Side-chain changes in a minibinder designed against ActI

The target was ActI, a putative transcriptional activator from Gammaproteobacteria, represented by this sequence: MKRLPPLPALHTFLITAQCCNFTRAGEQLHITQGAVSRQIAGLEEHLGYALFHRQARGLSLTEQGQALYPRIEQVFDLIGEGSSTPASAARRCKSKPRPACCAGCCPN

The starting design was a helical minibinder of 68 residues: PSLFDRILALLRRMLREIIAKTSSPDVRRDARDAIRLFERYAREPLSEYERISLAVTISAKVMVKSAA

Predicted starting complex, target first:
């Protein structure tokens, strides 16, 4: 069998890109910052490309990370829609501003 | 349609867009191979989670390669 990154590692990537911070991503995912870092590193190794530039001031997406982010976002949006119930639809208005960290402001 | 089928349709659409836009024959071949693998995953004795994980993973590899 070929090694597979777990689907949670891709979810961790999405959250980390939105937060631009391993610690905040860990808080949101309820795991340690070290666990987030390890999941990202494993994902990058599996894909063969770095997804983040690690800088003194924080994280930013590589070109590969920027290409991957909007597509993985759509996949997880679909997964969330599949599990949504009408009672949870109180947030019908899309009021999730994306922080301007990394290239996390999607170009379009 | 099942969640797996909806995710496959989304991924297939994304890969077809890559095939149309890329100038790299290697990326185009890998994208076509990924689409063929989706049919094989549906035939294997795998859980729905495993099928989703495989399909998303293969697609992600093509997507990052297309940006390189």
């Amino acid at each position: 069998m070929k090694r597979l990154p777990p689907l949670p590692a891709l979810h961790t990537f999405l959250i980390t890109a939105q937060c631009c911070n391993f610690t905040r991503a860990g808080e949101q995912l309820h795991i340690t910052q070290g666990a987030v870092s390890r999941q990202i590193a494993g994902l990058e190794e599996h894909l063969g490309y770095a997804l983040f530039h690690r800088q003194a001031r924080g994280l930013s997406l590589t070109e590969q990370g920027q290409a991957l982010y909007p597509r993985i976002e759509q996949v997880f949006d679909l997964i969330g829609e599949g599990s949504s119930t009408p009672a949870s639809a109180a947030r019908r208005c899309k009021s999730k501003p994306r922080p301007a960290c990394c290239a996390g402001c999607c170009p379009n | 349609p099942s969640l797996f089928d909806r995710i496959l349709a989304l991924l297939r659409r994304m890969l077809r867009e890559i095939i149309a836009k890329t100038s790299s024959p290697d990326v185009r071949r890998d994208a076509r191979d990924a689409i063929r693998l989706f049919e094989r995953y549906a035939r294997e004795p795998l859980s729905e989670y495993e099928r989703i994980s495989l399909a998303v993973t293969i697609s992600a590899k093509v997507m990052v390669k297309s940006a390189a």

The site was a largely helical, hydrophobic surface of ActI with polar residues among the leucines. In the binder's first helix, Arg6, Ile7, Leu10, Met14 and Ile18 lay along the target stretch from Arg71 to Glu81, with Arg6 forming a salt bridge to Glu81. In its third helix, Tyr49 and Val56 met target Leu7, Met63 met target Leu68 and Arg71, and Val64 sat among target Leu47, Tyr49, Gln64 and Leu68. All structures and binding outcomes described here were computed, and none was measured.

The first design, Ser53Gly/Met63Ile, left predicted binding about the same. In the third helix, Gly53 only grazed target Leu7, much as the serine had. Ile63 kept the methionine's contacts with target Leu68 and Arg71 and added Ala67, although binder Ile18 lost Arg71. A branched hydrophobic side chain seemed an adequate substitute at 63. The starting design was retained.

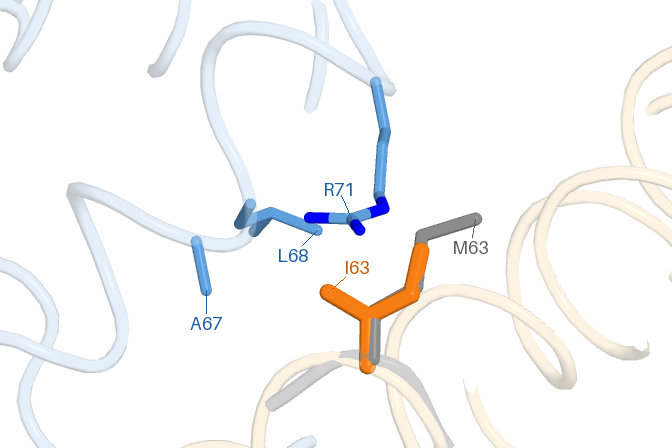
Met63Ile beside target Ala67, Leu68 and Arg71, with the old side chain in gray, the new one in orange and target residues in blue. Only one of the repeated predictions is pictured each time, with dashes for its possible hydrogen bonds; the text counts only contacts that most of the models share.

Arg6Tyr/Leu10Glu was a far poorer predicted binder, and could not be placed reliably on the target. Arg6 had rested on target Leu78 and paired with Glu81, while binder Leu10 had covered target Gln74 and Val75. Tyrosine cannot form that salt bridge, and glutamate would bring a charge to a hydrophobic contact. Either could have been responsible.

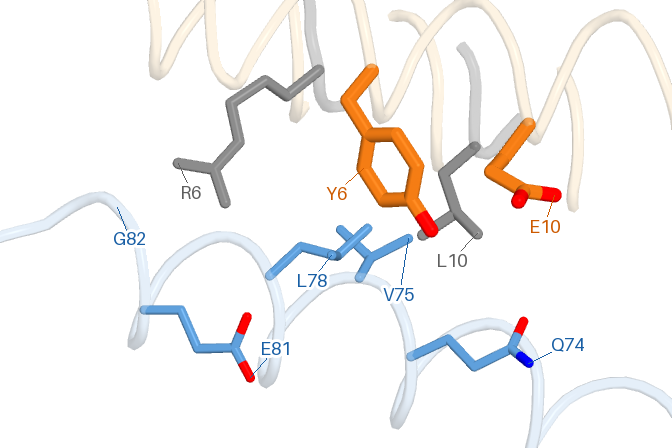
Arg6Tyr/Leu10Glu with target Gln74, Val75, Leu78, Glu81 and Gly82.

With Ile7Val/Ala60Val, the prediction hardly moved. The shorter Val7 kept target Leu78 but no longer reached Ile79. In the third helix, Val60 nestled against target Leu10, Leu47, Leu68 and Ile72, where alanine had made little contact. However, binder Lys61 lost Leu47 and Met63 lost Leu68, so the packing may have been merely redistributed. Neither mutation was kept.

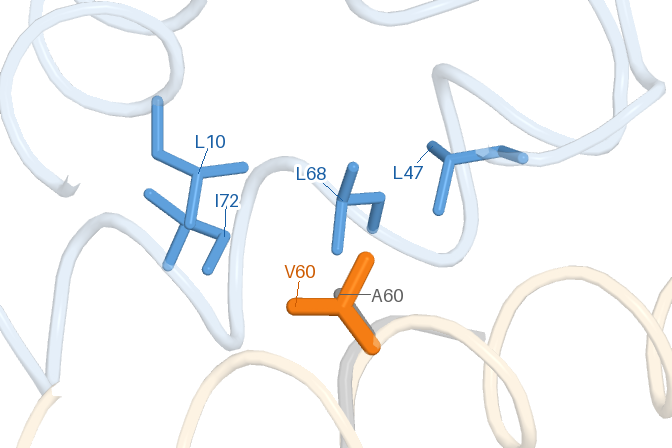
Ala60Val among target Leu10, Leu47, Leu68 and Ile72.

Phe4Tyr/Leu8Lys came out ahead in the prediction and became the best design so far. Neither of these first-helix positions touched the target consistently before or after, so contacts did not explain the gain. Both mutations added polarity, which may have suited solvent-exposed positions on the binder.

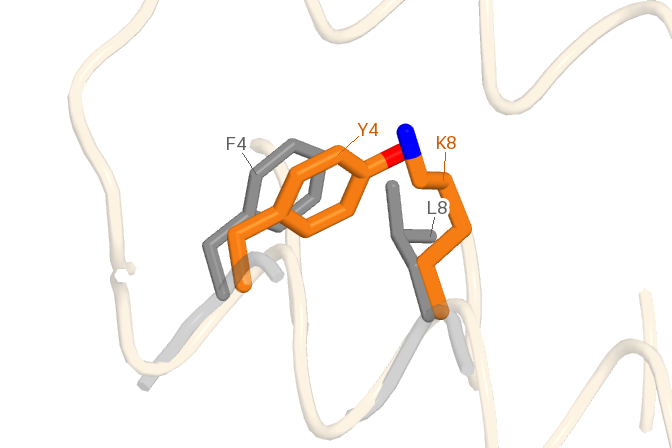
Phe4Tyr/Leu8Lys, with no target residue close enough to be drawn.

On this new background, Ser23Asp/Ser53Asn made no appreciable difference to predicted binding. Position 23, in a binder loop, stayed clear of the target. Ser53 had rested on target Leu7, and Asn53 extended this to Pro5 and Pro6 while hydrogen bonding to the Leu7 backbone. Binder Val56 lost target Val75 and Thr57 lost Pro5, perhaps offsetting the new bond. The pair was set aside.

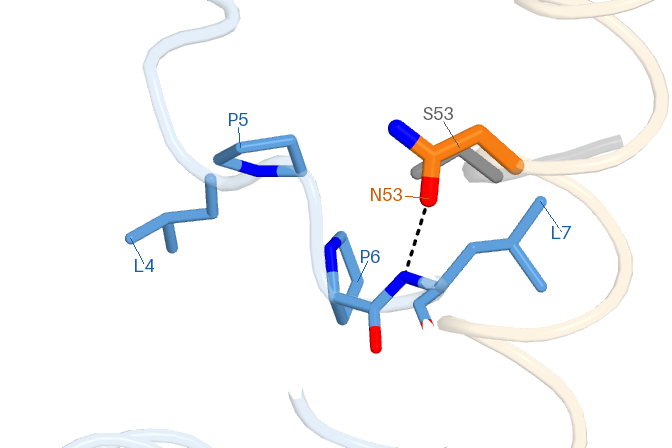
Ser53Asn next to target Leu4, Pro5, Pro6 and Leu7.

Val64Gln/Lys65Phe was predicted to destabilize the complex severely, leaving no dependable binding arrangement. Binder Val64 had occupied the pocket formed by target Leu47, Tyr49, Gln64 and Leu68, with Lys65 lying against the same tyrosine. A longer, polar glutamine would plausibly fit that mostly nonpolar pocket badly, although the bulky Phe65 may also have contributed.

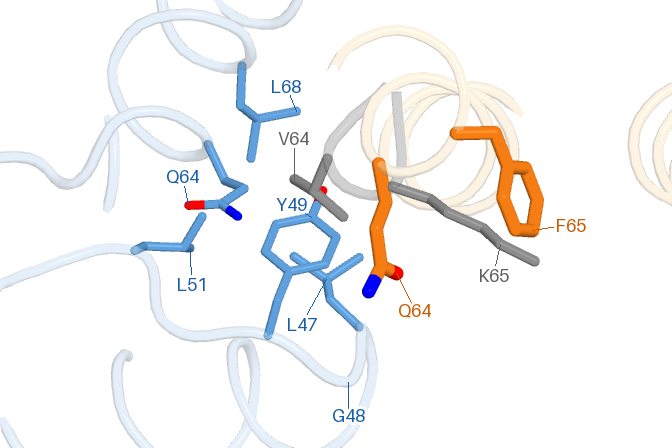
Val64Gln/Lys65Phe with target Leu47, Gly48, Tyr49, Leu51, Gln64 and Leu68.

Ile7Val/Ser53Asn came out level with the best design so far in the prediction and was not adopted. Val7 contacted target Leu78 as isoleucine had. Asn53 went beyond the serine's contact with target Leu7, lying against both Leu4 and Leu7 and hydrogen bonding to their backbones. Such bonds may do little more than replace those made with water.

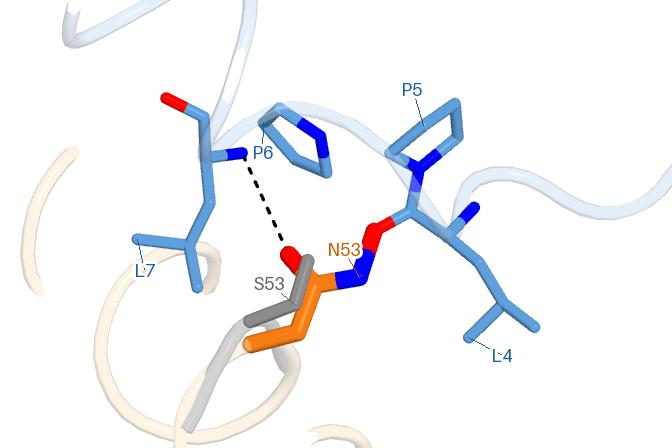
Ser53Asn and the target segment from Leu4 to Leu7.

Predicted binding was much weaker for Tyr49His/Met63Glu. Binder His49 preserved the tyrosine's contact with target Leu7, but Glu63 gave up Leu68 and Arg71 and met only Ala67. Target Arg71 formed a salt bridge with binder Glu17, while binder Met14, Ile18 and Val56 lost contacts with Gln74, Arg71 and Leu7, respectively. Replacing a hydrophobic side chain with a charge at 63 was the likelier cause, though it was not tested alone.

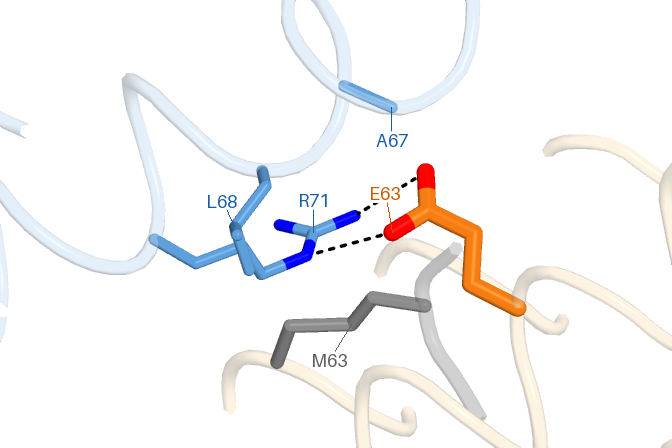
Met63Glu near target Ala67, Leu68 and Arg71.

Pro1Ser/Ala68Ser was expected to be a stronger binder, and took over as the best design so far. The mutations lay at the two ends of the binder. Position 1 made no lasting target contact in either form, and Ser68 leaned on target Tyr49 just as alanine had. Small polar residues may suit exposed chain ends, but the contacts offered no explanation.

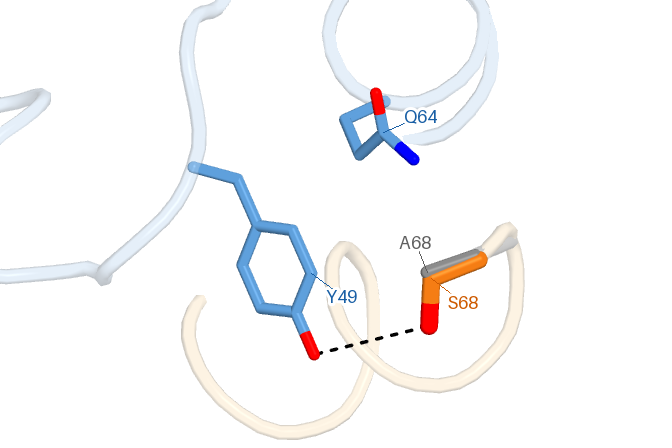
Ala68Ser with target Tyr49 and Gln64.

Against that design, Tyr49Leu/Lys61Arg produced no clear change in predicted binding. Binder Leu49 only brushed target Leu7, on which the tyrosine had rested. Arg61 kept the positive charge but exchanged the lysine's packing against target His46 for glancing contacts with His46 and Leu47. Neither original contact appeared essential, and the mutations were not carried forward.

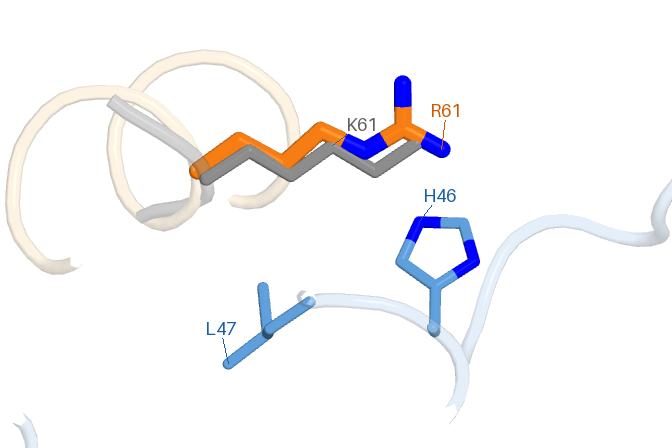
Lys61Arg alongside target His46 and Leu47.

Ile7Val/Ser53Asn, now combined with the terminal serines, was again neutral in the prediction. Val7 held target Leu78 but lost Ile79, and Asn53 replaced the serine's packing on target Leu7 with a hydrogen bond to its backbone. The recurring bond suggested a good geometric fit without a net benefit, and the best design so far stood.

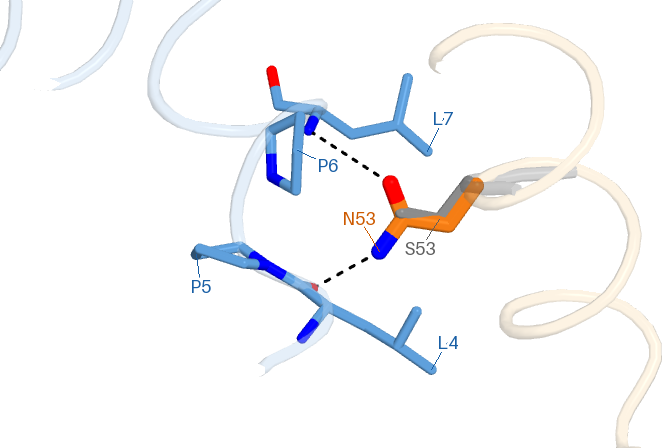
Ser53Asn with target Leu4, Pro5, Pro6 and Leu7.

Leu11Glu/Val64Ile fell far behind in the prediction. Position 11 of the first helix only skimmed target Val75 in either form, and Ile64 retained all the valine's pocket partners. Binder Ser53 gained a hydrogen bond to the target Pro5 backbone, but Ile18, Met63 and Lys65 lost target Arg71, Leu68 and Tyr49, respectively. Glu11 may have disturbed the binder's own helix packing, or the larger Ile64 may have displaced its neighbors.

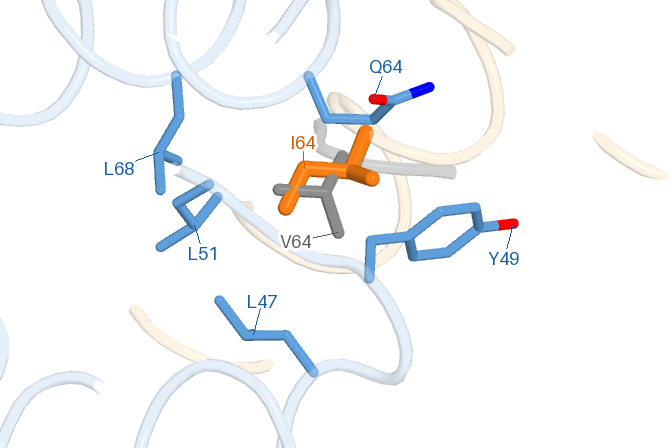
Val64Ile among target Leu47, Tyr49, Leu51, Gln64 and Leu68.

Met63Tyr/Lys65Pro was likewise expected to be a much weaker binder. Tyr63 lost target Leu68 and kept only marginal contact with Ala67 and Arg71, while position 65 shifted from target Tyr49 to Gln64. Binder Val64 lost Leu47 and Gln64, and Ile18 lost Arg71, which now hydrogen bonded to the backbone of binder Ser59. Proline lacks the amide hydrogen a helix needs and may have distorted this segment, though the rigid tyrosine ring could also have fitted poorly.

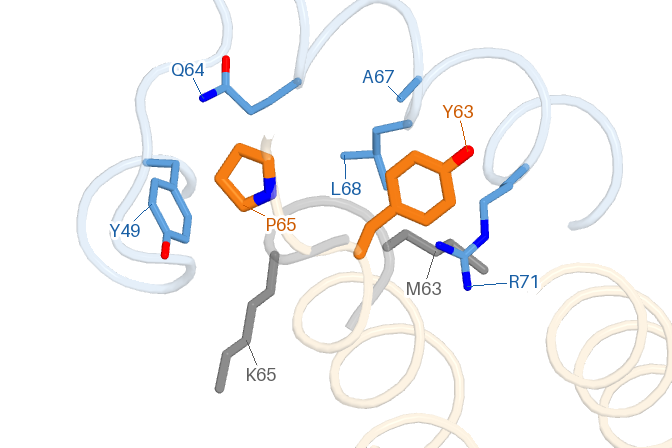
Met63Tyr/Lys65Pro with target Tyr49, Gln64, Ala67, Leu68 and Arg71.

For Leu54Lys/Thr57Leu, predicted binding was essentially unchanged. Position 54 had no persistent target contact with either side chain. Thr57 had only lightly touched target His46 and Leu47, whereas Leu57 settled against Pro6 and His46. Extra hydrophobic contact here seemed to be worth little, and the pair was not kept.

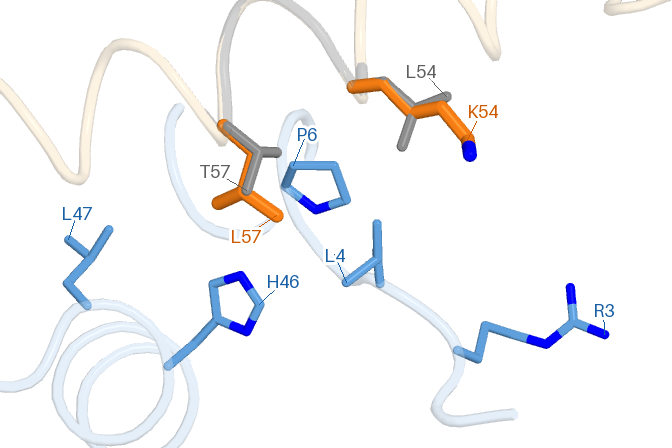
Leu54Lys/Thr57Leu with target Arg3, Leu4, Pro6, His46 and Leu47.

Met14Gln/Leu37Lys was neither a better nor a poorer predicted binder. Met14 had lain across target Arg71 and Gln74. Gln14 stayed against Arg71 and hydrogen bonded to its backbone and to Gln74, so polar bonds may have compensated for lost hydrophobic packing. Lys37, in the second helix, remained away from the target, and the backbone of binder Ala67 gained a hydrogen bond to target Gln64. The best design so far was retained.

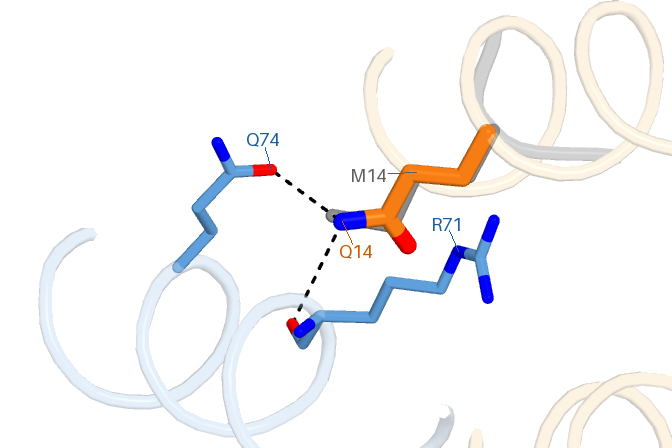
Met14Gln beside target Arg71 and Gln74.

Thr57Met/Lys65Tyr also drew level in the prediction and was not adopted. Met57 reached target Pro6 in place of the threonine's slight contacts with His46 and Leu47. Tyr65 made less contact with target Tyr49 than lysine had, and binder Ala67 lost target Gln64. An aromatic residue was thus tolerated at 65, which pointed toward Gln64 rather than Phe65 as the binder's earlier problem, without establishing it.

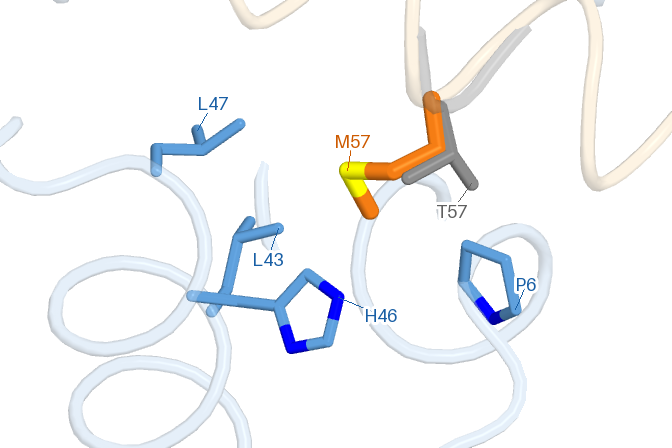
Thr57Met with target Pro6, Leu43, His46 and Leu47.

The best design overall carried Pro1Ser/Phe4Tyr/Leu8Lys/Ala68Ser. Its predicted binding was far stronger than that of the starting design, and its interface was modelled with confidence. Its sequence was: SSLYDRIKALLRRMLREIIAKTSSPDVRRDARDAIRLFERYAREPLSEYERISLAVTISAKVMVKSAS

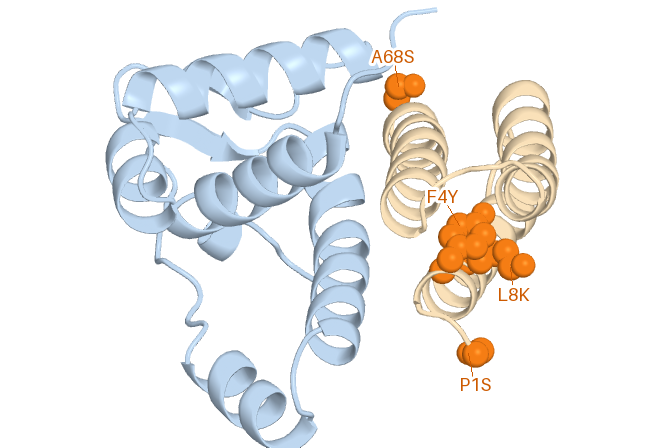
The final complex, with the target in pale blue, the binder in pale orange and side chains that differ from the start as orange spheres.

Taken together, the predictions favored preserving two hydrophobic contact regions. On the first helix, these contacts came from isoleucine or valine at 7 against target Leu78 and leucine at 10 against Val75, flanked by Arg6 paired with Glu81 and by methionine or glutamine at 14 against Arg71 and Gln74. On the third helix, they came from methionine or isoleucine at 63 against target Leu68 and a compact valine at 64 in the pocket of Leu47, Tyr49, Gln64 and Leu68. Binder positions 49, 53, 57, 60 and 61 accepted substitutions, but added contacts there brought no predicted gain. The gains came instead with more polar residues away from the center of the interface.

Because mutations came in pairs, the warnings apply to combinations. The predictions disfavored designs with glutamate at binder positions 10, 11 or 63, tyrosine at 6 or 63, glutamine or isoleucine at 64, or proline at 65. They favored closely fitting nonpolar side chains on the target's leucines and valine, presented on intact helices with a polar outer surface.